# Designing a nanobody against an AraC-type DNA-binding protein

The target, an AraC-type DNA-binding protein from Lewinellaceae: MQEQTLYIDDMVCYRCILVVEQLLKEAGWKILEIELGYVRAIPPTANISLQGLSDGLRKVGLRLRQDGHNLITQVKGIIIEYVYDDLATMDIPLSEIIVREVEMSYSYVSRHFSSSEQRTIEEFYQLHRIERAKRLLFQTNTNIKSVAQRLKYKSPGHFSASFRKLTGETPSDFRAKGNYKPQPIDKL

The starting nanobody, numbered sequentially along its chain: QVQLQESGGGLVQPGGSLRLSCAASGSIFEINNAGWYRQTPGNQRELVATITKRRRTYYADSLKGRFTISRENAENTVYLQMNSLKPEDTAIYYCKYYITDANELGYDYWGQGTQVTVSS

In silico complex, binder last:
Amino acid sequence: MQEQTLYIDDMVCYRCILVVEQLLKEAGWKILEIELGYVRAIPPTANISLQGLSDGLRKVGLRLRQDGHNLITQVKGIIIEYVYDDLATMDIPLSEIIVREVEMSYSYVSRHFSSSEQRTIEEFYQLHRIERAKRLLFQTNTNIKSVAQRLKYKSPGHFSASFRKLTGETPSDFRAKGNYKPQPIDKL
Amino acid sequence: QVQLQESGGGLVQPGGSLRLSCAASGSIFEINNAGWYRQTPGNQRELVATITKRRRTYYADSLKGRFTISRENAENTVYLQMNSLKPEDTAIYYCKYYITDANELGYDYWGQGTQVTVSS
Repeated sequence: MQEQTLYIDDMVCYRCILVVEQLLKEAGWKILEIELGYVRAIPPTANISLQGLSDGLRKVGLRLRQDGHNLITQVKGIIIEYVYDDLATMDIPLSEIIVREVEMSYSYVSRHFSSSEQRTIEEFYQLHRIERAKRLLFQTNTNIKSVAQRLKYKSPGHFSASFRKLTGETPSDFRAKGNYKPQPIDKL
Repeated sequence: QVQLQESGGGLVQPGGSLRLSCAASGSIFEINNAGWYRQTPGNQRELVATITKRRRTYYADSLKGRFTISRENAENTVYLQMNSLKPEDTAIYYCKYYITDANELGYDYWGQGTQVTVSS
């Protein structure tokens, strides 16, 4: 069984943690971590119905939110939008947008993203920035400096270093090859 | 060549409202993201609101729903509706456009600023 993250609305007190822990243990879940607002646990079966847990939570004034699968998908969508809609040009930190859209702390989201994706939010962001860079280098005659500026790198040197780290080659060598095969944004 | 024309600033009483506008003209291929910033003497320019080309909006926390950004694509104009104005909203307000060309290069364009003064 793989772990799941369960999000629980109105879980604002320490006693709520004790109640949630008891409900999960009675339902056969193995608890890995529990904090205000969420729990990480392994279900007793792969296709367990959450209805009983939801009903139990509701009796004590708590509400089971849609599973963390939707949270991670939402965060990925935010990162993709941030890169491809050029939100960095509007002086909004990625972390600030994530916090506002998912209405959870960044540390909470970052931890669960890393656990679910086996890579950090920063790594996922850099992957998409470099994929966007490949598209710009392939589709246009834009010089390397302009690509770095478009993607808001600190300098062309930082861009080139990041590009080489993630692709194994410099931006100039990548363009000279001319054999780039674009990947669908949603498959990264 | 792109030029931004800001208007709508001025003097207003506390609790009042103003509507700022920022019209872009010139050789424009595609307006991407746009936003409003403000600056008080001795401080750095701060973000007030942004609007994406897909019309998603983001606001600074301090505004608490008092300001609304919008855009009119047919006229290349971005608006900031400011309600319930307070003396601490007194600042020079700048619009910013991020405009892309046919080669997918993007450039920032800033307005010259419009003064908003909320009397105490």

Every structure and outcome here is a computed prediction, with no binding measured in the laboratory.

1. What does N33Y do in the binder's CDR1? Predicted binding is about the same, so the parent sequence stays. N33 hydrogen-bonds to the backbone of target D85 and D86 and rests against M90. Tyrosine keeps M90, reaches L87 and bonds to T89 instead. With neighboring contacts also rearranging, gains and losses seem to cancel.

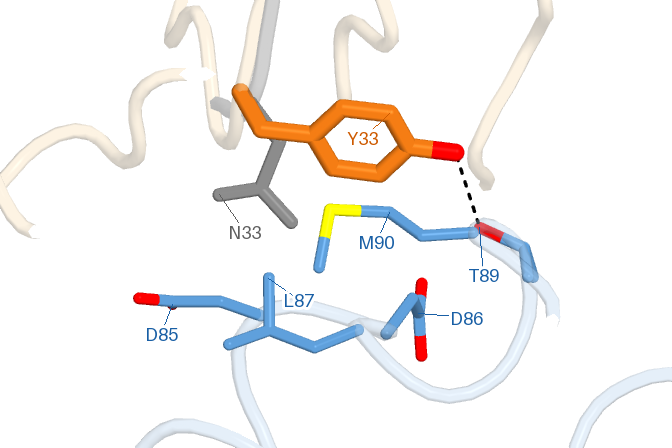
N33Y near target D85, D86, L87, T89 and M90, with the old side chain gray, the new one orange and target residues blue. Each close-up shows one of several predicted models, with close polar atoms joined by dashes; some don't hold up in repeat predictions, and the text doesn't count them.

2. How does T52V in CDR2 fare? The swap weakens predicted binding and is dropped. Threonine lies against target L87, and valine also touches D85 and M90. However, binder N33 loses its hydrogen bond to the target's D85 backbone, and binder K96 its salt bridge to D91. These polar losses may outweigh the added packing.

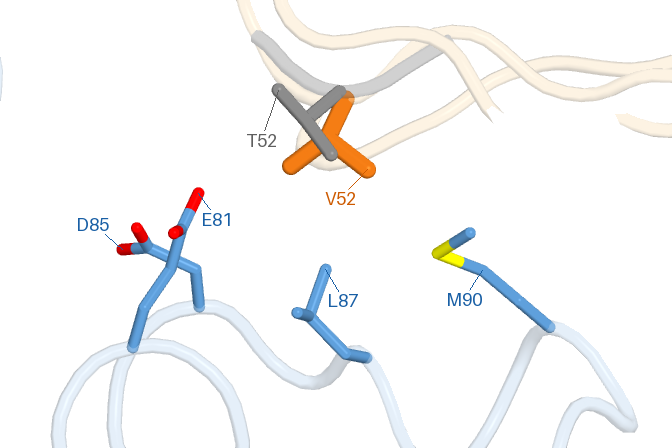
T52V beside target E81, D85, L87 and M90.

3. What about T50V, also in CDR2? Predicted binding is stronger, and this design becomes the parent sequence. Threonine contacts target M90, while valine reaches both M90 and I92. Binder K96 now leans on M90 too. Exchanging a hydroxyl for a methyl probably suits these nonpolar neighbors.

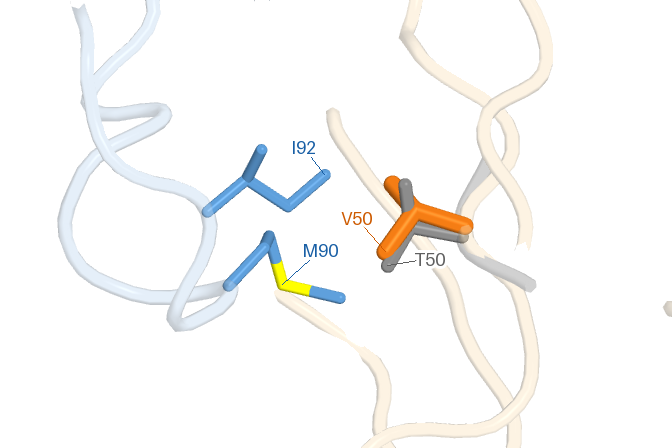
T50V with target M90 and I92.

4. What follows from Y98H in CDR3? Binding is predicted to be stronger, so the swap joins T50V in the parent sequence. Tyrosine sits against target D86 and T89 and hydrogen-bonds to D86. Histidine keeps all of this and also bonds to T89, suggesting that its smaller ring places polar atoms better here.

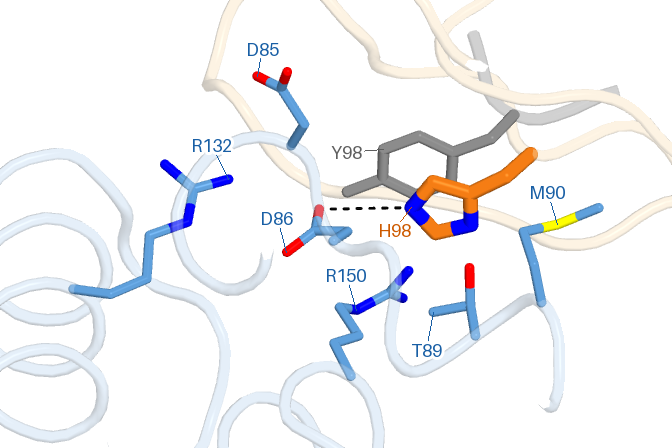
Y98H among target D85, D86, T89, M90, R132 and R150.

5. How does Y58K in CDR2 compare? Predicted binding is much weaker, and Y58 stays. Tyrosine lies across target I92, I97 and E101 and hydrogen-bonds to E101. The lysine design has no reliable modelled pose, so its contacts are unknown. A flexible, charged chain is presumably a poor substitute for a ring against isoleucines.

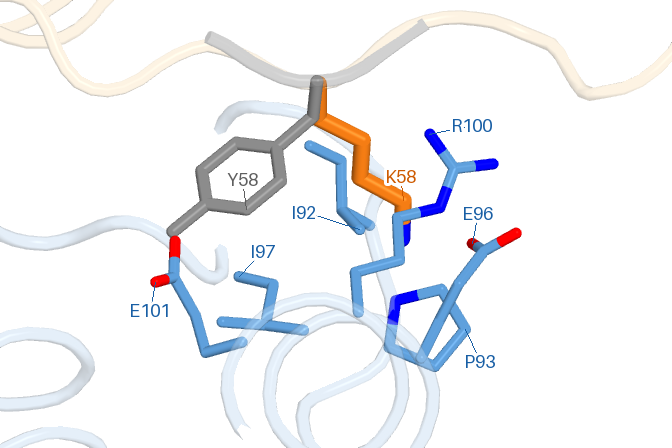
Y58K laid onto the parent's pose, near target I92, E96, I97, R100 and E101.

6. What happens with R56L in CDR2? Predicted binding weakens, and the parent sequence is kept. Arginine forms salt bridges with target E81 and E101, whereas leucine merely touches E101. Binder K96 also loses its salt bridge to target D91. The glutamates appear to need a positive partner.

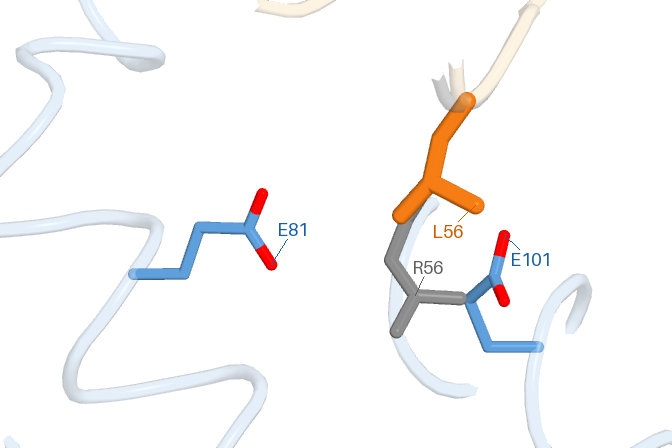
R56L with target E81 and E101.

7. And R54E, in the same loop? This design has weaker predicted binding and is set aside. Arginine rests on target E81 and pairs with D85. Glutamate brings a negative charge close to both, and the likely repulsion seems to outweigh a new salt bridge from binder K53 to target D85.

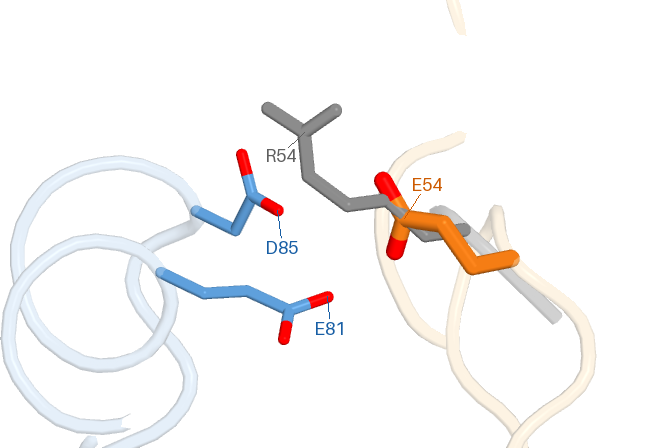
R54E near target E81 and D85.

8. What does Y58N do in CDR2? Binding is predicted to be far weaker, so tyrosine remains. Asparagine still touches target I92 and hydrogen-bonds to E96, but gives up I97 and E101. Together with Y58K, this suggests that the position depends on a broad ring covering the nonpolar surface.

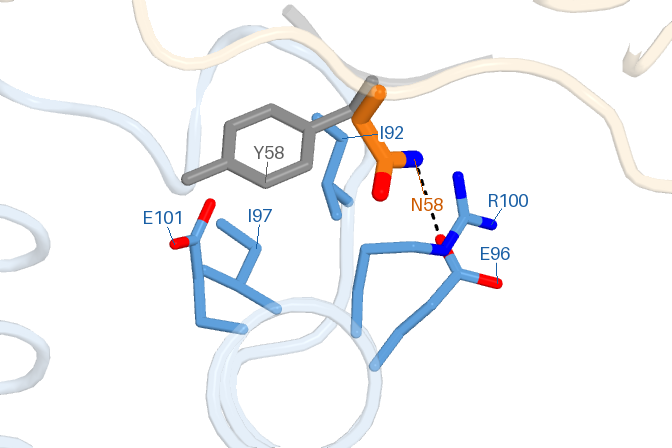
Y58N beside target I92, E96, I97, R100 and E101.

9. Does N103S in CDR3 matter? Predicted binding hardly moves, and the parent sequence stands. Asparagine lies against target T140, while serine only grazes L136, Q139 and T140. That packing apparently contributes little.

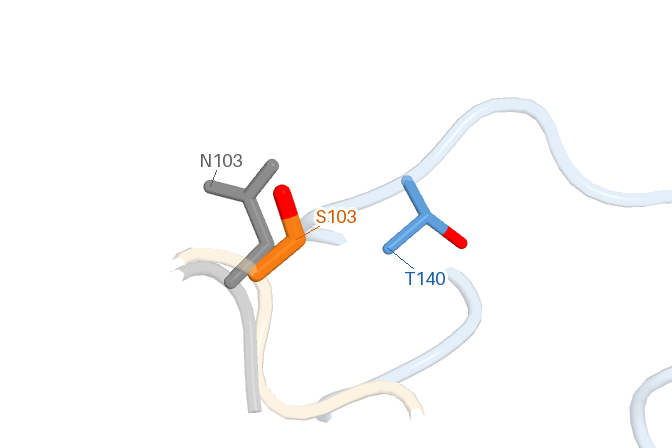
N103S next to target T140.

10. What does N33Y do in CDR1 with V50 and H98 in place? Predicted binding is now stronger, and the swap enters the parent sequence. Asparagine bonds to the target's D85 backbone and touches M90. Tyrosine rests on T89 and M90, bonding to the backbone of both and to the T89 side chain. Binder K53 gains a salt bridge to target D85, though binder Y37 lets go of target D91 and binder V50 of target I92. Since this swap was neutral earlier, its value seems to depend on the surrounding residues.

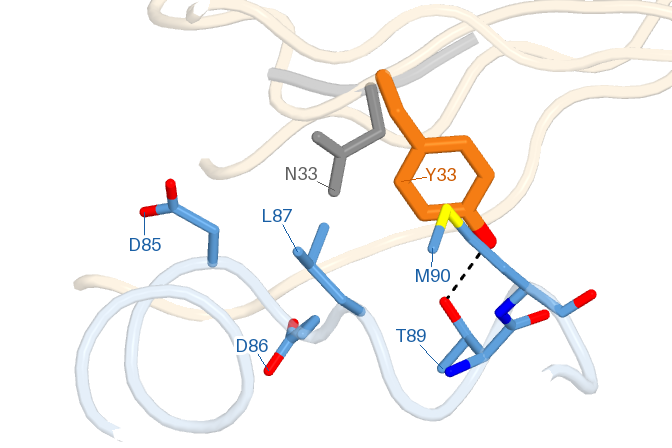
N33Y with target D85, D86, L87, T89 and M90.

11. What is the effect of G106F in CDR3? The design shows much weaker predicted binding and is discarded. Glycine's backbone hydrogen-bonds to target R150. Phenylalanine touches target D85, D86 and R132, but that bond disappears, as does the contact between binder L105 and target R150. The ring may push the loop out of position.

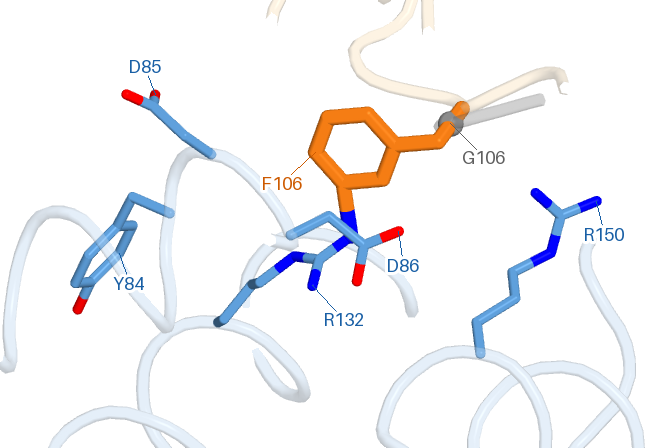
G106F among target Y84, D85, D86, R132 and R150.

12. How about G106R at that position? Predicted binding is far weaker, so glycine stays. Arginine keeps the backbone bond to target R150, pairs with D86 and bonds to the Y84 backbone, but sits near the positive R132. Binder L105 again leaves target R150, and binder E104 loses its backbone bond to target R132. Both swaps suggest that a bulky side chain here disturbs the loop, whatever contacts it adds.

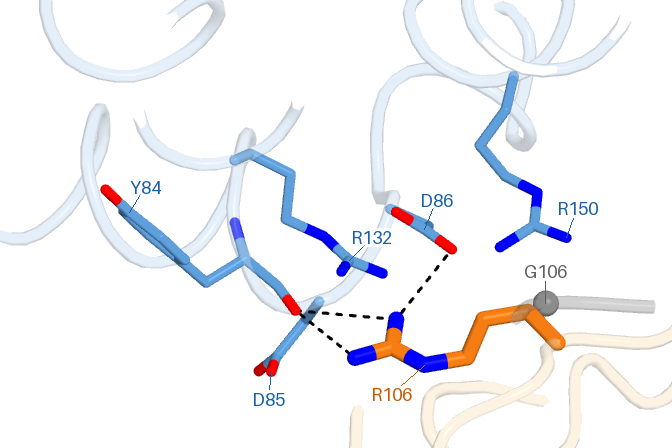
G106R among target Y84, D85, D86, R132 and R150.

13. What comes of L105F in CDR3? Predicted binding is essentially unchanged, and leucine is retained. Leucine contacts target T140 and R150. Phenylalanine trades T140 for L136, T142, S146 and V147, while binder E104 and D108 gain salt bridges to target R132 and R150, respectively. The contacts do not explain why this brings no benefit.

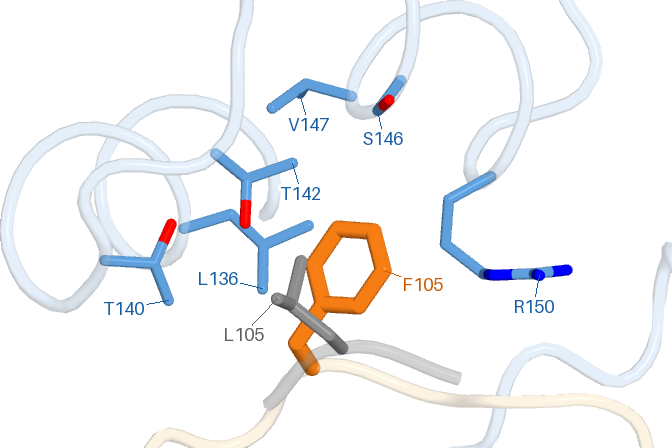
L105F near target L136, T140, T142, S146, V147 and R150.

14. How does K96H at the base of CDR3 perform? It gives weaker predicted binding and is not kept. Lysine hydrogen-bonds to the backbone of target T89, while histidine makes no lasting contact, probably because it is too short. Binder Y37 also loses its bond to the target's M90 backbone.

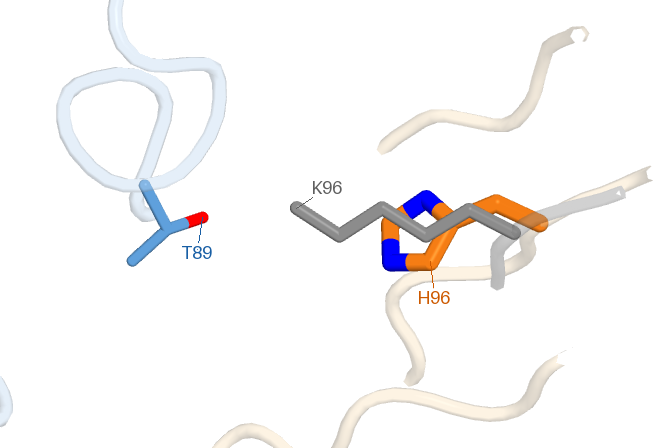
K96H with target T89.

15. What does E104D change in CDR3? Predicted binding holds level, leaving the parent sequence as it is. Both residues bond to target R132 through their own backbone. Aspartate adds a salt bridge to R132, which may be too exposed to water to count for much.

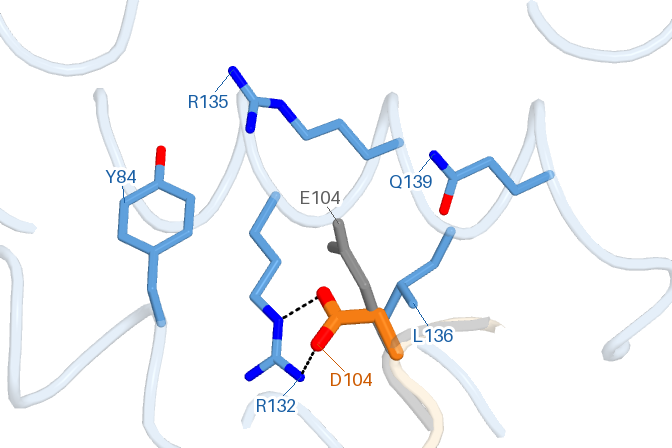
E104D beside target Y84, R132, R135, L136 and Q139.

16. What results from Y59Q in CDR2? There is no clear shift in predicted binding, and the swap is not adopted. Tyrosine and glutamine make the same hydrogen bond to target R100 from their backbone, which probably explains why the side chain matters little.

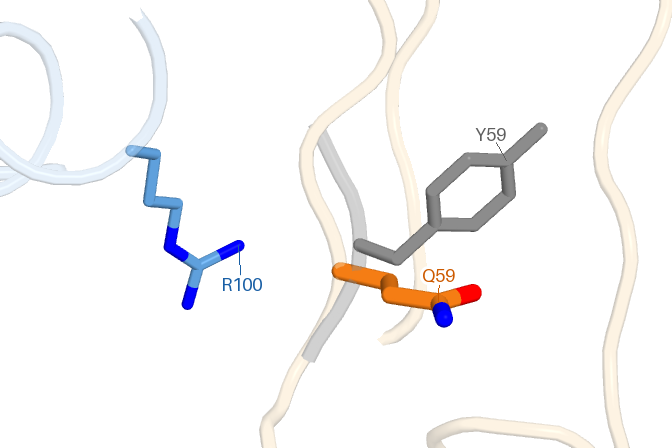
Y59Q next to target R100.

The best design carries T50V, Y98H and N33Y, and its predicted binding is much stronger than the starting nanobody's, with a confidently modelled interface.

Its sequence: QVQLQESGGGLVQPGGSLRLSCAASGSIFEINYAGWYRQTPGNQRELVAVITKRRRTYYADSLKGRFTISRENAENTVYLQMNSLKPEDTAIYYCKYHITDANELGYDYWGQGTQVTVSS

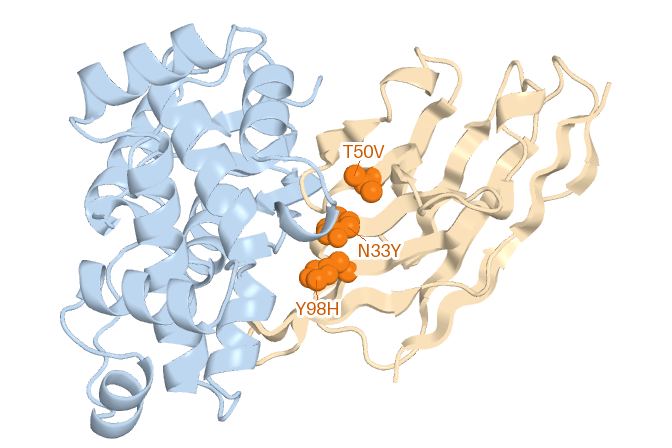
The final complex, with the target pale blue, the binder pale orange and the changed side chains as orange spheres.

What does this target want from a binder? The predictions favor nonpolar cover for the target's M90, I92 and I97, supplied by valine at binder position 50 and, above all, tyrosine at 58. Around target D86, T89 and M90 they favor well-placed hydrogen bonds, from binder H98, the long K96 and, in this setting, Y33. The acidic stretch of target E81, D85 and E101 is best met by positive side chains, as at binder R54 and R56. Near target R132 and R150, they favor glycine at binder position 106.

The predictions argue against bulk at binder 106, losing the ring at 58, a negative charge at 54, leucine at 56, valine at 52 and histidine at 96. Binder positions 59, 103, 104 and 105 tolerate the swaps tried, with no predicted gain even where contacts are added.